Designing a minibinder against a Lacticaseibacillus TetR family transcriptional regulator

Target sequence: MYQNLPQAKQERVEAALLKEFSTHALADAQVARIVSTANIARGAFYHYFSDLQDAYLYLFGQVMQAVHRNVPKSGDMYQATADFVNGAVDSEYHDLLRQHFAHNAAMLPSHQPTVDLPPIAWAQMTLCHETIRLSLIDSEHKAQHLANLKHALAKLAE

Starting binder: SEEEEIKEEIKEIMEAVEEALEKARKLVEEKKSEKSGYFLWLLMFLGELRRIIAQNRNGLGLLEEIMEDVEEIIEEVE

Folding the sequences together gives this model.
Amino acid sequence: MYQNLPQAKQERVEAALLKEFSTHALADAQVARIVSTANIARGAFYHYFSDLQDAYLYLFGQVMQAVHRNVPKSGDMYQATADFVNGAVDSEYHDLLRQHFAHNAAMLPSHQPTVDLPPIAWAQMTLCHETIRLSLIDSEHKAQHLANLKHALAKLAE
Amino acid sequence: SEEEEIKEEIKEIMEAVEEALEKARKLVEEKKSEKSGYFLWLLMFLGELRRIIAQNRNGLGLLEEIMEDVEEIIEEVE
């Protein structure tokens, strides 16, 4: 289906998806803008994707896979979080990730951790996740969010 | 059906990933490993991707990458 398209066409469609979902929340996205940007027929969009959510999840998966491949595989929790946040804010994906955490995640089925964490580990994970969210939504204060995280994680380690 | 077979394959792989994550969690905690930050990162990352993986057949490739990362943690900590 979509994966069988010529690479150049796939790149146009993916660029159109990135533009739409970086500039509009999922709830406000429009197939008409996507197909115009990608230079494809509206019927072709529905042949590739069942709806806007399907297209969004496809794009988001591709972006998160790319992001995951660049995360350092060693280091403490603060440094891993800081490296991710700094890379994401500076990347072409910043606006997409901001839309995800600010608006789109609430429209999707909730996720739950598959591993039961001890309370301190749970608190550390929760702080890191919230710091990522705040730094993408409120990137003007990224340095403050990271400094707060560093301080809080040091206190939890005491 | 073919669609039903793909969903079952995703379920089986997801169960294997979850089992490996639980093993990794226990090892990281027991050994007080330097990999604890990266392990918690993988947990956060999988949590964000969970719905994508369940809905997208390309999610099998992503699950394989996550499994490899979990197996590397287990090998390093053991």

All structures and binding outcomes described here were computed, not measured.

The first design combined L21P, L40E and L62I, and predicted binding was sharply reduced. Binder Leu40 had rested against target Met77 and Leu117, Leu62 against target Gln65, and Leu21 had only grazed the target. The model could no longer place the binder reliably. A proline within a helix and a charge on a hydrophobic patch were both plausible causes.

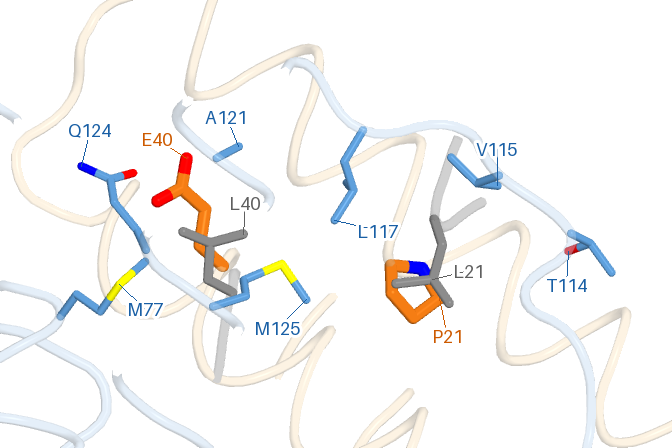
L40E and L21P near target Met77, Leu117 and Thr114, with old side chains in gray, new ones in orange and target residues in blue. Only one of the repeated predictions is pictured each time, with dashes for its possible hydrogen bonds; the text follows the consensus of the predictions, so the two can differ.

With E29V and F45S, computed binding went down from the starting design. Binder Phe45 had packed against target Met64 and His68, while Glu29 just brushed target Pro118. No dependable binding pose emerged. Serine may have been too small to cover that surface, though the valine could also have contributed.

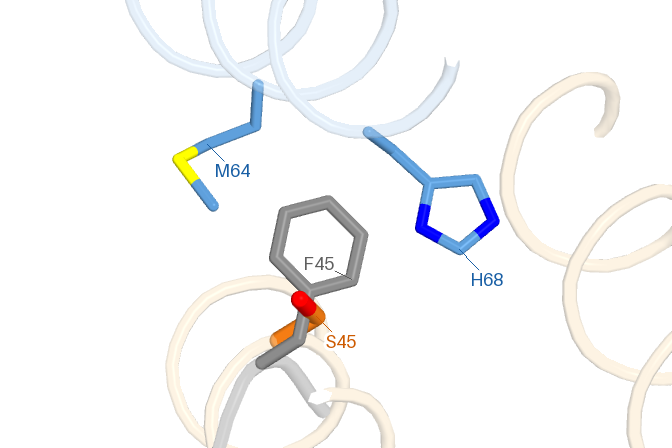
F45S with target Met64 and His68.

E18R, E48Q and E72R together were predicted to be deleterious, and the binder's position became uncertain. Its Glu18 had touched target Thr114, Glu48 had hydrogen bonded to target His100 and His129, and Glu72 had formed a salt bridge with target Lys73. Arginine facing that lysine would be expected to repel it, but the mutations could not be judged separately.

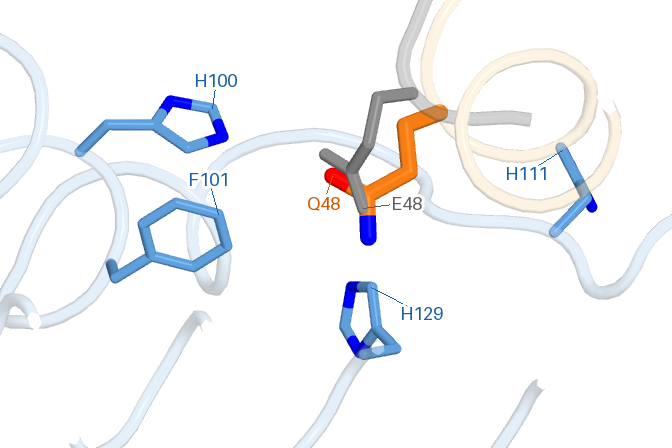
E48Q among target His100, Phe101 and His129.

E48K, R51T and R57Q left predicted binding essentially unchanged, and the starting design remained the current lead. Binder Lys48 lay against target His129 without the glutamate's hydrogen bonds. Thr51 kept the arginine's hydrogen bond to the target Pro109 backbone, and position 57 made no lasting contact either way. The histidine bonds were apparently dispensable in this combination.

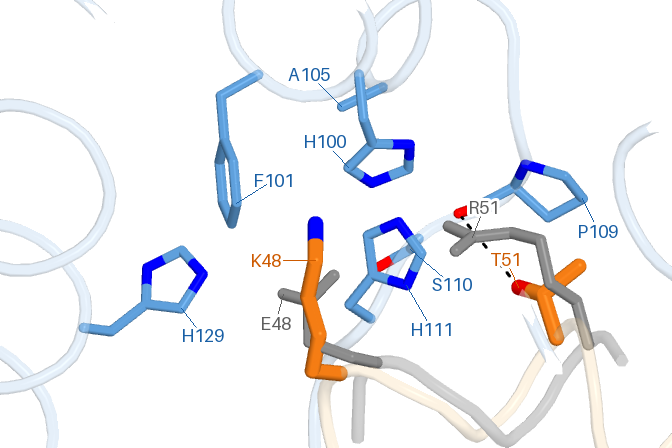
R51T and E48K with target Pro109, His100 and His129.

Q55G made the design more likely to bind, by the model, and became the current lead. Binder Gln55 had packed on target Leu57, whereas glycine only skimmed Leu57 and Asp54. Elsewhere, binder Glu22 picked up target Val115. The local contacts did not explain the gain, although a flexible residue at the end of the second helix may have helped the following loop settle.

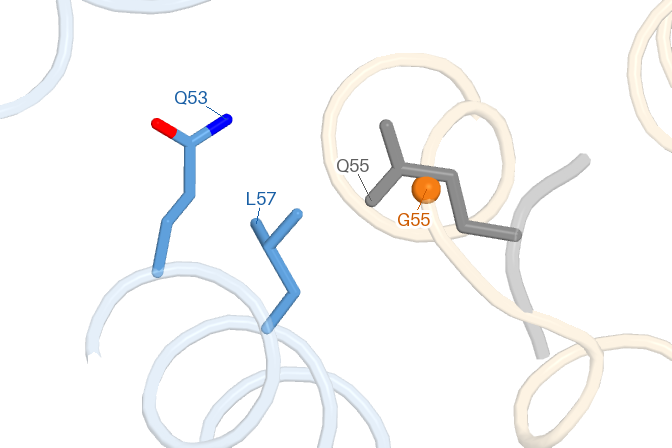
Q55G beside target Gln53 and Leu57.

The modelled interface deteriorated when N56S was added. Asparagine and serine in this binder loop both made only glancing contact with target Leu57 and Tyr58. Farther away, binder Leu40 lost target Leu117 and Met125, and Arg50 lost a hydrogen bond to the target Gln112 backbone. Nothing at position 56 itself accounted for the result, and the mutation was dropped.

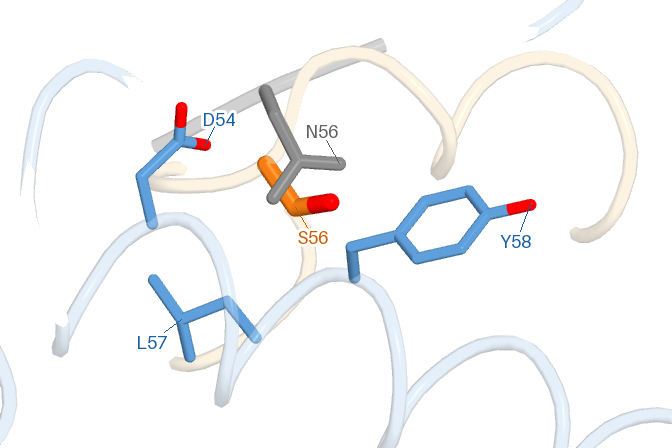
N56S with target Asp54, Leu57 and Tyr58.

E18D lowered computed binding relative to the Q55G design. There, binder Glu18 had packed on target Pro113 and Thr114 and hydrogen bonded to the threonine's side chain and backbone. Aspartate still touched Thr114 but formed neither bond. The charge was the same, so the shorter reach probably mattered.

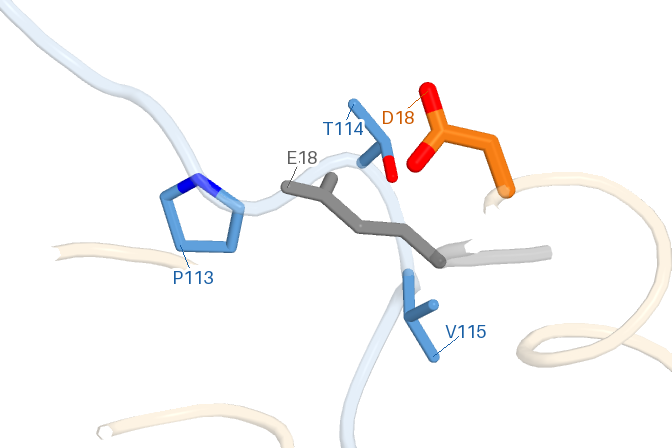
E18D near target Pro113, Thr114 and Val115.

Next came L43Y with E48R, which made the design much less likely to bind, by the model. Binder Tyr43 packed on target Leu117, which leucine had scarcely reached. Arg48 touched target His129 but lost the hydrogen bonds to it and His100, and binder Glu18 came off target Thr114. Since lysine at 48 had been tolerated, positive charge alone was an unlikely explanation. The bulk of either new residue may have displaced the binder.

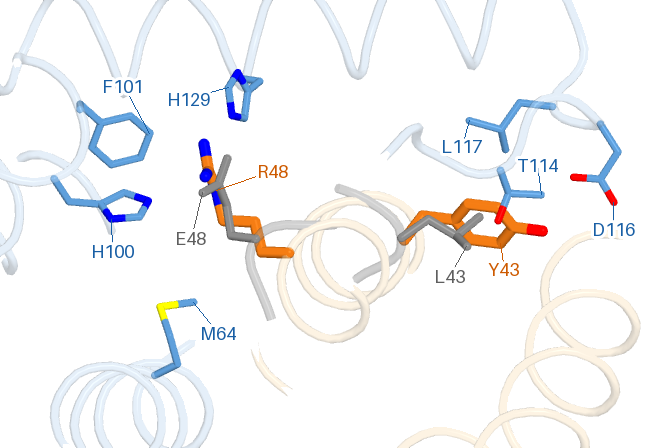
E48R and L43Y with target His100, His129 and Leu117.

L40E on its own was predicted to be deleterious. In the current lead, binder Leu40 sat among target Met77, Leu117, Ala121, Gln124 and Met125. Glutamate retained only Met77 and Ala121, and binder Arg51 lost its hold on the target loop around Pro109. Burying a carboxylate among mostly nonpolar side chains is costly, which probably also contributed to the first design's result.

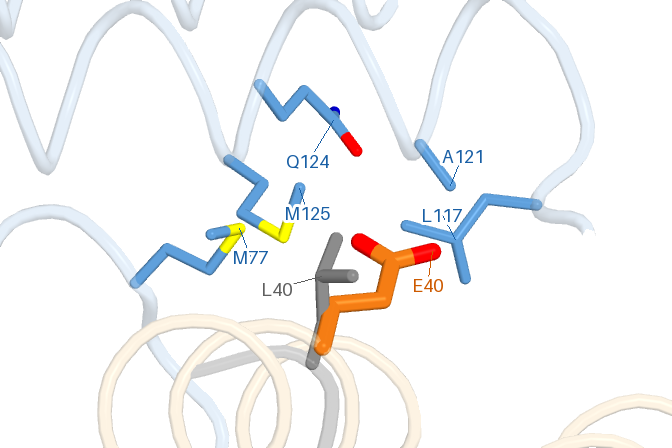
L40E among target Met77, Leu117, Ala121 and Met125.

Pairing L42Y with N56S improved predicted binding, and both were carried forward. Binder Tyr42 packed on target His68, which leucine had hardly touched, while Ser56 stayed at the fringe. Binder Tyr38 gained a hydrogen bond to His68, and Trp41 gained contact with His68 and target Cys128, although Glu18 let go of target Thr114. Because N56S alone had hurt the same lead, the credit pointed to the tyrosine, whose ring plausibly suited the histidine's flat face.

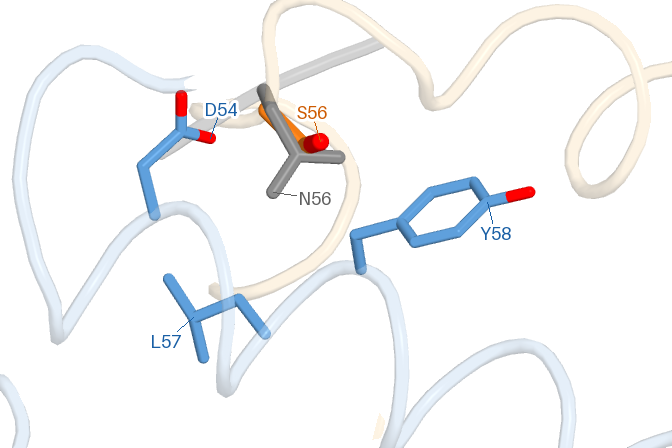
N56S beside target Asp54, Leu57 and Tyr58.

Computed binding went up with K35R, R51Y and E65L, giving a new lead. Binder Arg35 kept the lysine's hydrogen bond to the target Lys73 backbone and added packing against that residue. Tyr51 rested on target His111, giving up the arginine's contacts with Pro109 and Ser110. Leu65 stayed on target Gln65 but lost the salt bridge to target Arg69. Binder Trp41 also reached target Met125 and Ile53 reached target Gly61, so better packing may have outweighed the losses, with no single mutation clearly responsible.

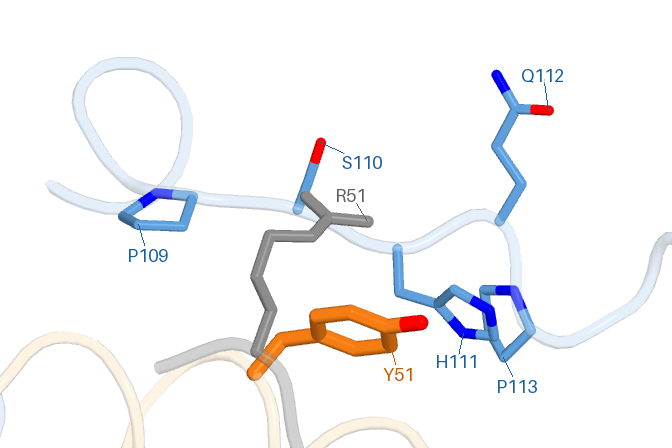
R51Y along the target loop from Pro109 to Pro113.

F45I and R50Q reduced predicted binding and were discarded. Binder Ile45 lost the phenylalanine's contacts with target Met64 and His68, while Gln50 found target His111, where arginine had made no stable contact. The binder shifted, pulling its Trp41 off target His68, Met125 and Cys128. A shorter, branched residue at 45 may have been unable to reach His68, but the glutamine could also have driven the shift.

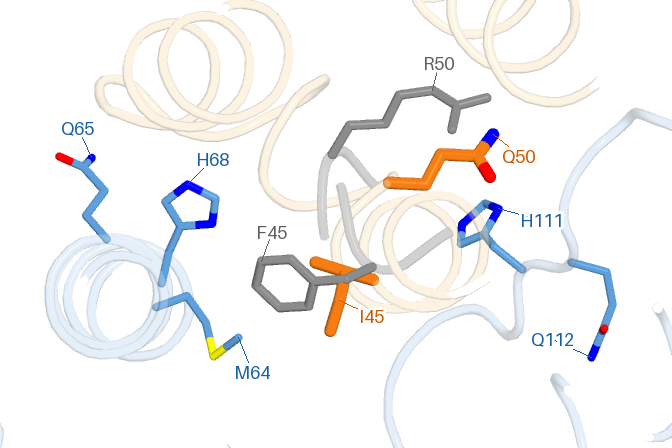
F45I and R50Q with target Met64, His68 and His111.

With F39H and F45Q, the modelled interface improved, and this design became the current lead. Binder position 39 had no consistent target contact before or after. Gln45 gave up target Met64 but kept His68, while binder Leu40 picked up target Met125 and Leu65 picked up target Arg69. Position 45 thus did not require an aromatic ring. Reaching His68 may have been what counted, though the two mutations were never separated.

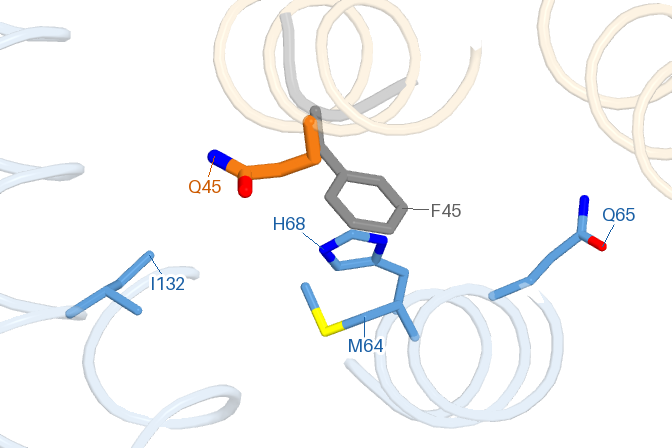
F45Q with target Met64, Gln65 and His68.

The design carrying E29Y and W41Y was less likely to bind, by the model. Binder Trp41 had filled a pocket of target Val71, Met77, Ala80, Thr81, Phe84 and Cys128, hydrogen bonding to Thr81. Tyrosine touched only His68, Ala80 and Thr81 and lacked that bond. Binder Tyr29 added target Ala121 to the existing Pro118 contact, which probably could not offset a partly emptied pocket.

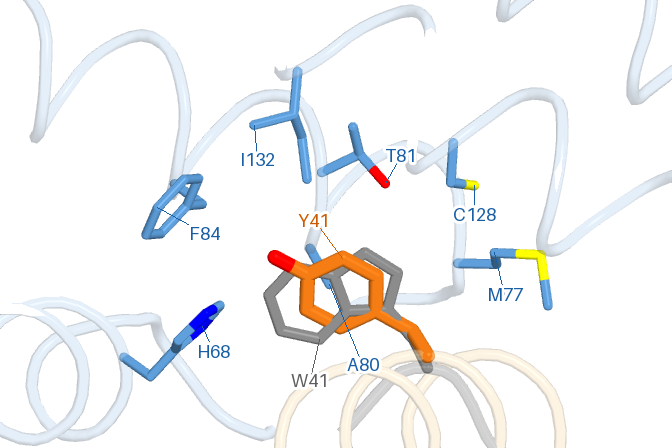
W41Y among target His68, Met77, Thr81 and Phe84.

R35W and L49T sent computed binding down steeply, leaving no trustworthy pose. Binder Arg35 had held target Lys73, and Leu49 had packed on target Met64 and Gln65. Threonine is smaller, more polar and less suited to a helix, and tryptophan could not be expected to mimic arginine in the loop. Either might have been responsible.

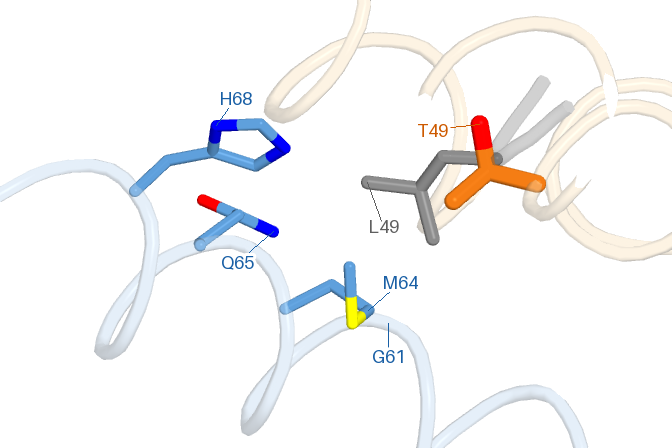
L49T with target Gly61, Met64 and Gln65.

W41L was predicted to be strongly deleterious. Binder Leu41 touched only target Ala80 and Thr81, losing Val71, Met77, Phe84, Cys128 and the hydrogen bond. New contacts from binder Tyr38 to target Ser74 and Gly75 did not compensate. Together with the tyrosine variant, this suggested that the pocket needed the size of an indole, and perhaps its hydrogen bond donor, beyond simple hydrophobicity.

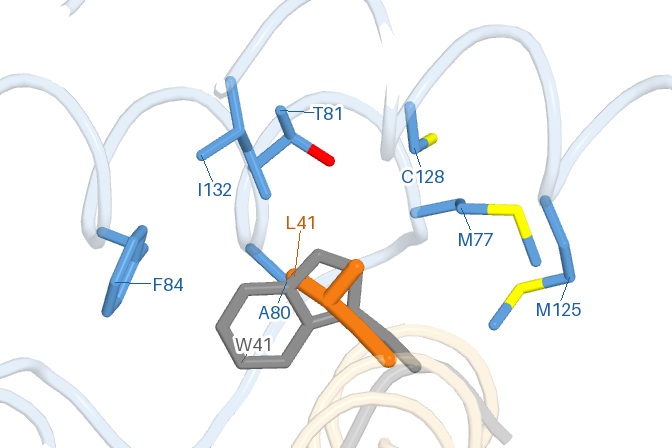
W41L among target Met77, Thr81, Phe84 and Cys128.

The best design overall was the one that introduced F39H and F45Q, on top of Q55G, L42Y, N56S, K35R, R51Y and E65L. Its predicted binding was greatly improved over the start, and its interface was modelled with confidence.

Final binder: SEEEEIKEEIKEIMEAVEEALEKARKLVEEKKSERSGYHLWYLMQLGELRYIIAGSRNGLGLLELIMEDVEEIIEEVE

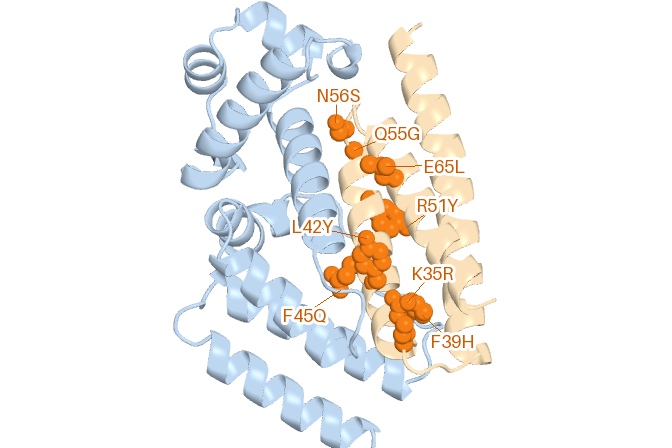
The final complex, with the target in pale blue, the binder in pale orange and mutated side chains as orange spheres.

For this target, the predictions favor an interface built on the binder's second helix. Its core is tryptophan at 41, in the target pocket around Thr81 and Phe84, and a nonpolar residue such as leucine at 40, near target Met125. Tyrosine at 42 and glutamine or phenylalanine at 45 cover target His68, and glycine suits position 55. Less firmly, the predictions support leucine at 49 against target Met64, arginine at 35 and glutamate at 72 near target Lys73, and tyrosine at 51 on target His111. Glutamate at 48 bonds to target His129, though that bond appears negotiable.

The predictions argue most clearly against shrinking binder Trp41, putting an acid at 40, or shortening Glu18 while it bonds to target Thr114. Serine or isoleucine at 45, threonine at 49, proline at 21, and tyrosine at 43 with arginine at 48 also look best avoided, although each was seen only in combination.